Side-chain swaps in a minibinder against a CBS domain-containing protein

The target was a CBS domain-containing protein from Nitrospinota.

Target sequence: MPYIGEVASPAPTLDHQTSSFDATEELILLGQDHAFVKRDDRVIGVACLDNLLEKYKSGDISETSVAEFMEPLIFIKEFECRAKATELMLTNNVEYIAVTNRAGDFVGIASLKQLEKESY

Starting binder sequence: NEKEEKEAEKARKKLKELYKKLEEAKSVEDLNPIINELIDLYKEMKDRPVRMEIRKLLAIILKKIRKEEKKNRKKKKKKKKKKNKKYKKKKKR

In silico complex, binder last:
Amino acid sequence: MPYIGEVASPAPTLDHQTSSFDATEELILLGQDHAFVKRDDRVIGVACLDNLLEKYKSGDISETSVAEFMEPLIFIKEFECRAKATELMLTNNVEYIAVTNRAGDFVGIASLKQLEKESY
Amino acid sequence: NEKEEKEAEKARKKLKELYKKLEEAKSVEDLNPIINELIDLYKEMKDRPVRMEIRKLLAIILKKIRKEEKKNRKKKKKKKKKKNKKYKKKKKR
């Protein structure tokens, strides 16, 4: 059974007050698609480059915080199967799921789009 | 793989066109269609090296858009300051 940890991508952690512009630039420069968002040293959500970029397609160049673009935090242990992760994401209506190691540290992010592509 | 390489080459040609358009851009209005095309291209590409090239151009154009937005905010502040000064002067008379 393939584990969710095998498909999770590493992600930087950004403070919730990080501007959407700075968050976008950082993700672009790091070559990452997702970020954990933290407040008071706690991960509270997941932001993705695609959502941040959609802001600019609408012509909105205002500076807002990355927290305005994040999804609620939904997470799963890295050793759980991909099917369980998909079920959680669909149940909670989120596109991204955070992945934790055995100690509870956030180590990666997986997307529903990636999981659906690979489930064939 | 041959299909993916053909799509990557088409994307690189598009990127070259977008770089040229960017050199000619003079305003946010010129930049908006460029970034729109670039975002669409980014979402369509599956080839990792091409996505990296697309990201480089995204970084450049986003910095230009941010710079122009800051200029526009400064112009609006100057217009408001001048309007308030004119109103005060008229009120004194």

All structures and binding outcomes here were computed, and none was measured in an experiment.

1. The first swap, Leu58His, changed a leucine in binder helix 3 that rested against target Leu53. Per the model, it probably impaired recognition of the target severely, and the starting design remained the current lead. No reliable complex was predicted. A polar imidazole may be a poor partner for this hydrophobic spot.

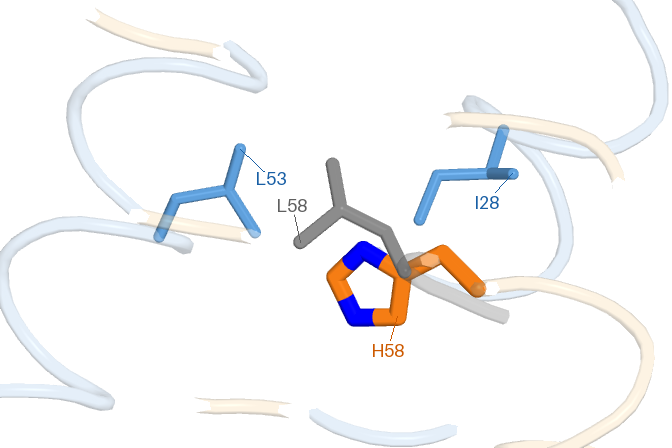
Leu58His near target Ile28 and Leu53, with the old side chain gray, the new one orange and target residues blue. Dashes in these pictures mark polar contacts in a single prediction; the discussion ignores those that don't recur across predictions.

2. Ile35Trp and Asp40Trp in helix 2 came with Glu69Val in helix 3. The old residues had, respectively, touched target Tyr56, formed a salt bridge with Lys57 and touched Ile61. On this prediction, the swaps would make binding far weaker. The binder could not be placed with confidence. Two bulky tryptophans may have crowded the interface, though no single swap could be blamed.

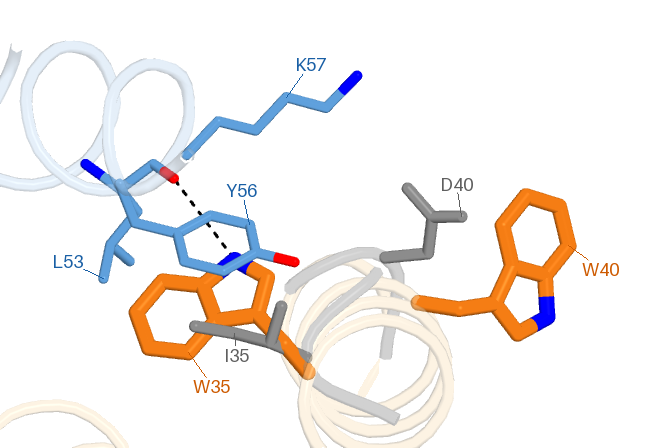
Ile35Trp and Asp40Trp with target Leu53, Tyr56 and Lys57.

3. This variant combined Asn36Asp, Lys63His and Arg66Phe. Binder Asn36 had lain against target Lys57, Lys63 had grazed target Phe21 and Glu25, and Arg66 had touched target Phe21 while pairing with Asp22 and Glu63. The variant probably bound worse, as modelled. His63 hydrogen-bonded to target Glu25 and Phe66 met Phe21 and Glu25, but Asp36 scarcely reached Lys57. The new contacts may not have repaid the loss of two salt bridges.

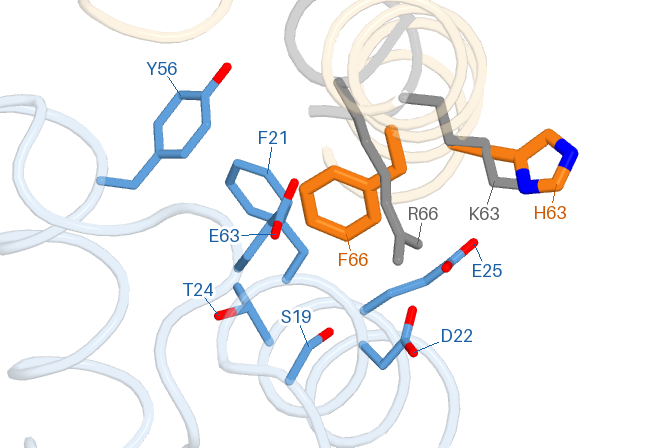
Arg66Phe and Lys63His with target Phe21, Asp22, Glu25 and Glu63.

4. Met52Arg changed a helix 3 residue with no lasting target contact. Per the model, it probably left recognition intact, and the current lead was kept. Arg52 found no partner either, which may explain the tie, although binder Arg55 lost two hydrogen bonds to the target backbone.

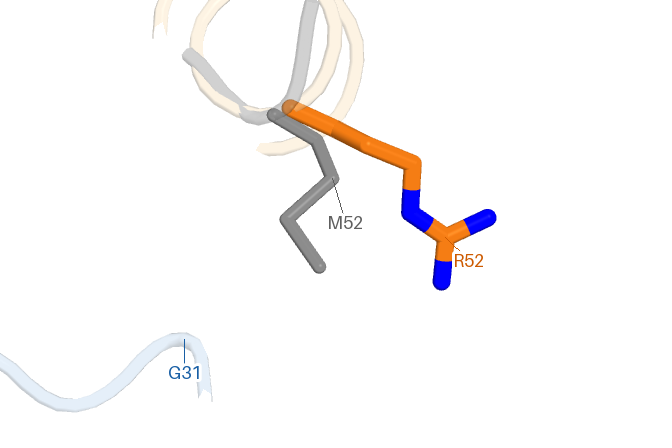
Met52Arg with target Gly31.

5. Next came Ile35Phe, Arg55Thr and Glu69Phe. Binder Ile35 and Glu69 had touched target Tyr56 and Ile61. Arg55, in helix 3, had hydrogen-bonded to the target backbone at Leu27 and Gln32, lain against Ile28 and Gly31, and paired with Asp33. On this prediction, the swaps would weaken binding. Phe35 still met Tyr56, but Phe69 had no stable contact and Thr55 only brushed Ile28. Short, neutral threonine could not rebuild the arginine's network, plausibly one cause of the decline.

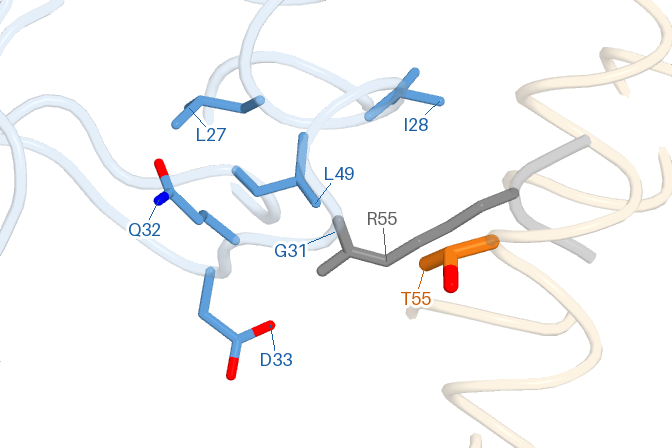
Arg55Thr with target Leu27, Ile28, Gly31, Gln32 and Asp33.

6. Asn36Glu altered the helix 2 amide beside target Lys57. The variant was predicted to bind worse. Glu36 still touched Lys57 but formed no salt bridge, while binder Tyr42 and Lys43 lost their packing against target Leu49 and Asp50. Placing an acid near a lysine did not guarantee pairing, and it may have nudged the helix.

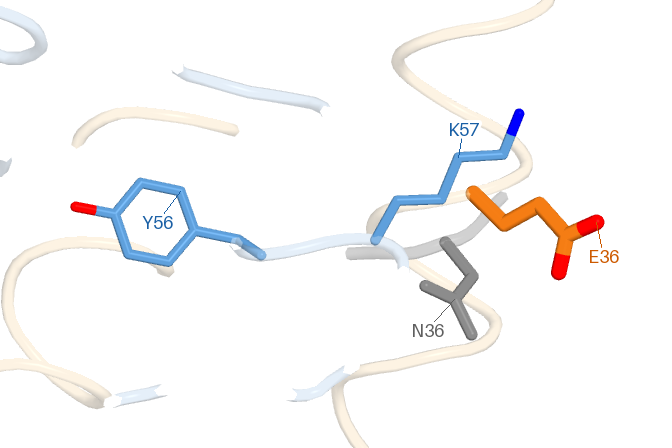
Asn36Glu with target Tyr56 and Lys57.

7. Leu62Phe enlarged a helix 3 residue that contacted target Phe21 and Tyr56. Per the model, recognition probably stayed about the same, and the swap was not kept. The ring additionally reached target Thr24, Glu25 and Ile28, but binder Leu58 left target Leu53 and binder Tyr42 lost its hydrogen bond to Asp33. Gains and losses apparently cancelled.

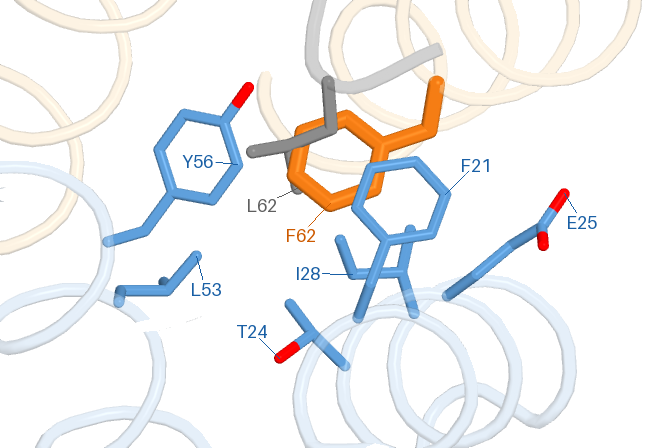
Leu62Phe with target Phe21, Thr24, Glu25, Ile28 and Tyr56.

8. Asn36Gln, Leu62Tyr and Arg73Thr were made together. Asn36 had met target Lys57, Leu62 had met target Phe21 and Tyr56, and Arg73 had just reached target Glu63. On this prediction, binding would be much weaker. No dependable arrangement of the complex emerged. Since phenylalanine was tolerated at position 62, burying tyrosine's hydroxyl was one possible cost, but the other swaps could also have been responsible.

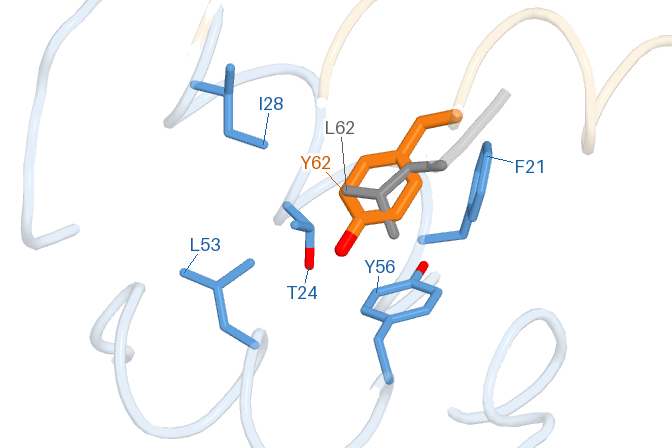
Leu62Tyr with target Phe21, Thr24, Ile28, Leu53 and Tyr56.

9. Arg51Asn, Arg55Tyr and Arg66Asn replaced three helix 3 arginines. The first had skimmed target Asp33, the second had held Asp33 and the nearby backbone, and the third had paired with target Asp22 and Glu63. The modelled variant probably bound worse. Tyr55 hydrogen-bonded to Asp33 and touched target Ile28, Gly31 and Leu49, Asn66 kept only target Phe21, and Asn51 had no partner. Removing three positive charges likely suited this acidic surface poorly.

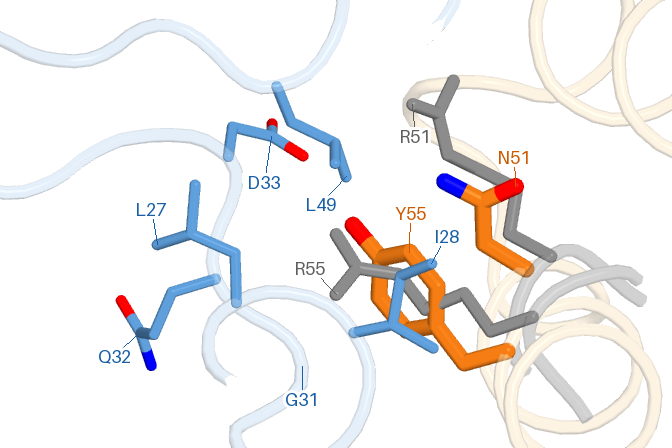
Arg55Tyr and Arg51Asn with target Ile28, Gly31, Asp33 and Leu49.

10. Leu58Thr again changed the leucine facing target Leu53. Per the model, it probably impaired recognition. Thr58 touched target Ile28 instead, and binder Ile65 and Glu69 came away from target Ile61. Together with the histidine result, this suggested that position 58 needed leucine's nonpolar reach.

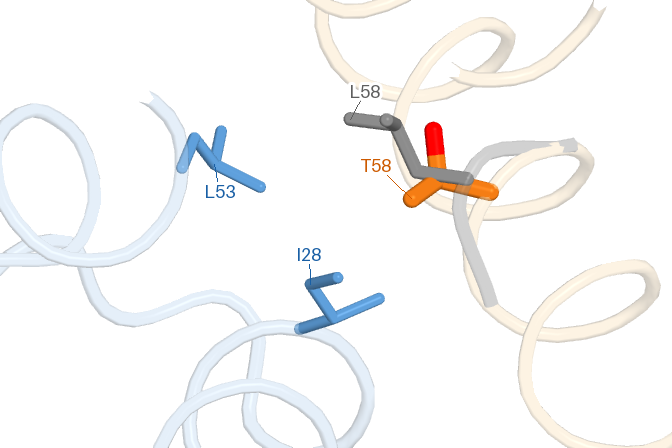
Leu58Thr with target Ile28 and Leu53.

11. Ile39Val in helix 2 accompanied Ala59Leu and Lys63Arg in helix 3. Ile39 had rested on target Leu53 and Lys57, whereas Ala59 had only grazed target Ile28, and Lys63 target Phe21 and Glu25. On this prediction, the swaps would make binding stronger, and the variant became the current lead. Val39 kept both contacts, Leu59 settled against target Glu25, Ile28 and Leu29, and Arg63 formed a salt bridge with Glu25. Added hydrophobic cover and charge pairing likely helped, though the contributions were not separated.

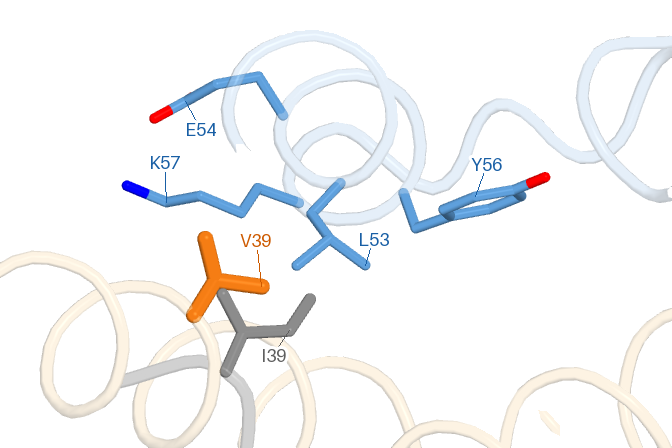
Ile39Val with target Leu53, Glu54, Tyr56 and Lys57.

12. Ile65Gln replaced a helix 3 residue lying against target Ile61. The variant probably bound better, as computed, and became the current lead, carrying the previous three swaps. Gln65 met target Asp60, while binder Arg63 and Arg66 gained contacts with target Phe21 and Ser62. An amide may suit this largely polar loop, enough to offset two lost bonds to target Asp33 and the approach of binder Glu69 to the similarly charged Asp60.

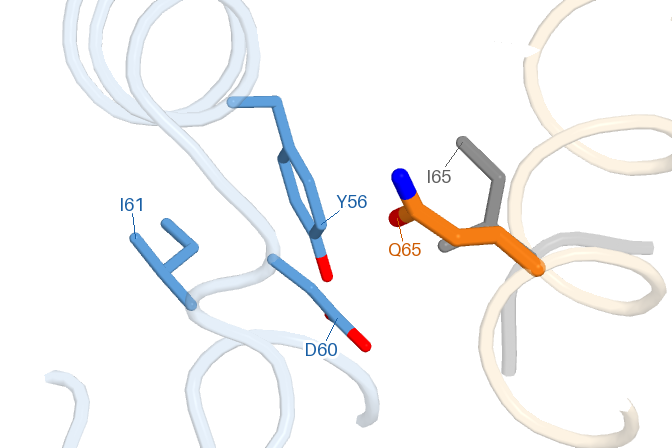
Ile65Gln with target Tyr56, Asp60 and Ile61.

13. Lys10Glu in helix 1 joined Lys70Ile and Arg73Glu in helix 3. Neither lysine had a persistent contact, and Arg73 had lightly touched target Glu63. Per the model, the swaps probably impaired recognition. None of the new residues engaged the target, and binder Arg63, Gln65 and Arg66 lost their recently gained contacts. A less positive binder may have been less attracted to the acidic target.

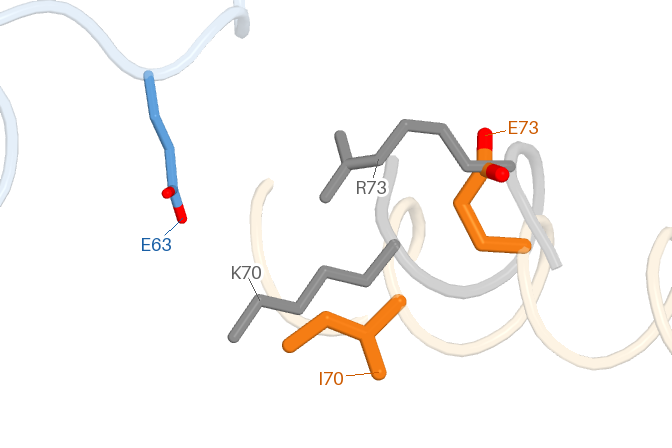
Arg73Glu and Lys70Ile with target Glu63.

14. Tyr42Phe removed the hydroxyl from a helix 2 ring that sat on target Leu49 and Leu53. On this prediction, it would make binding weaker. Phe42 kept both contacts, while others shifted along helix 3. Tyr42 had already lost its hydrogen bond to target Asp33 in the current lead, so the contacts offered no clear explanation.

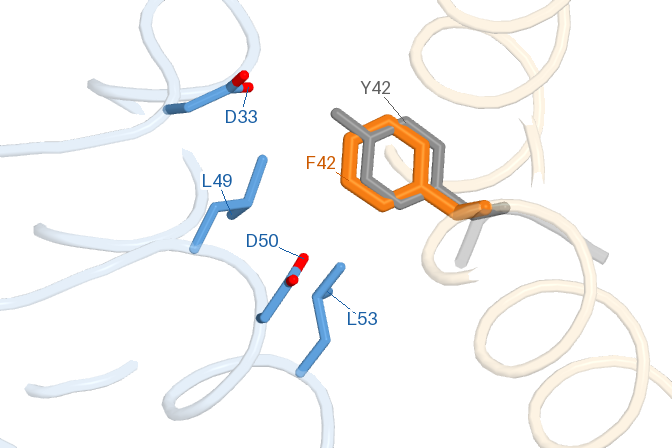
Tyr42Phe with target Asp33, Leu49, Asp50 and Leu53.

15. Tyr87Leu changed a binder loop residue with no regular target contact. The variant was expected to bind about equally well and was not adopted. Leu87 also stayed clear of the target, presumably too distant to matter.

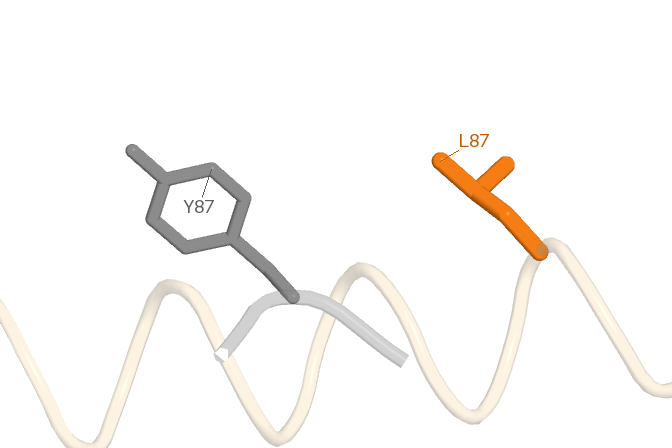
Tyr87Leu with the old binder laid onto the new pose and no target residue near enough to draw.

16. Ile35Tyr, Leu59His and Gln65His came together. Ile35 had touched target Tyr56, Leu59 had covered target Glu25, Ile28 and Leu29, and Gln65 had met target Asp60. Per the model, the swaps probably impaired recognition. Tyr35 added a hydrogen bond to the target backbone at Leu53, His59 added one to Glu25, and His65 moved to target Ile61. Binder Arg55, Arg63 and Arg66 each lost a packing contact. Those losses, or a polar ring over Ile28 and Leu29, may have outweighed the new bonds.

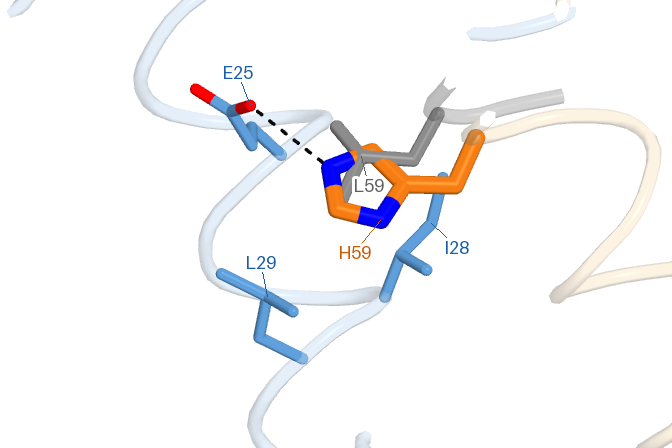
Leu59His with target Glu25, Ile28 and Leu29.

The best design was variant 12, carrying Ile39Val, Ala59Leu, Lys63Arg and Ile65Gln. Its interface was modelled with confidence, and it was predicted to bind far better than the starting design.

Final binder sequence: NEKEEKEAEKARKKLKELYKKLEEAKSVEDLNPIINELVDLYKEMKDRPVRMEIRKLLLIILRKQRKEEKKNRKKKKKKKKKKNKKYKKKKKR

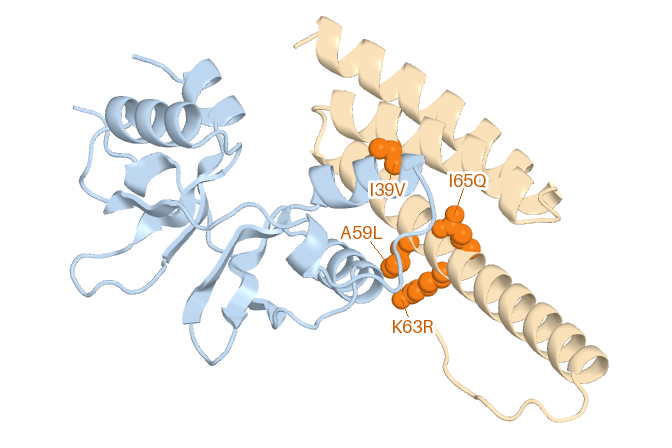
The final complex, with the target pale blue, the binder pale orange and side chains that differ from the start as orange spheres.

For this target, the predictions favored a hydrophobic center edged with positive charge. Binder Ile35, Val39, Tyr42, Leu58 and Leu62 covered target Leu49, Leu53 and Tyr56, while binder Leu59 extended the cover to target Ile28 and Leu29. Binder arginines at 55, 63 and 66 paired with target Asp33, Glu25 and Glu63, and binder Asp40 complemented target Lys57. Single swaps favored neutral amides at binder positions 36 and 65, tyrosine at 42 and leucine at 58, while 62 accepted leucine or phenylalanine. The predictions argued against polar residues at 58 and an acid at 36. Less certainly, because those swaps came in groups, they also argued against aromatic rings at 35, removing interface arginines and lowering the binder's positive charge.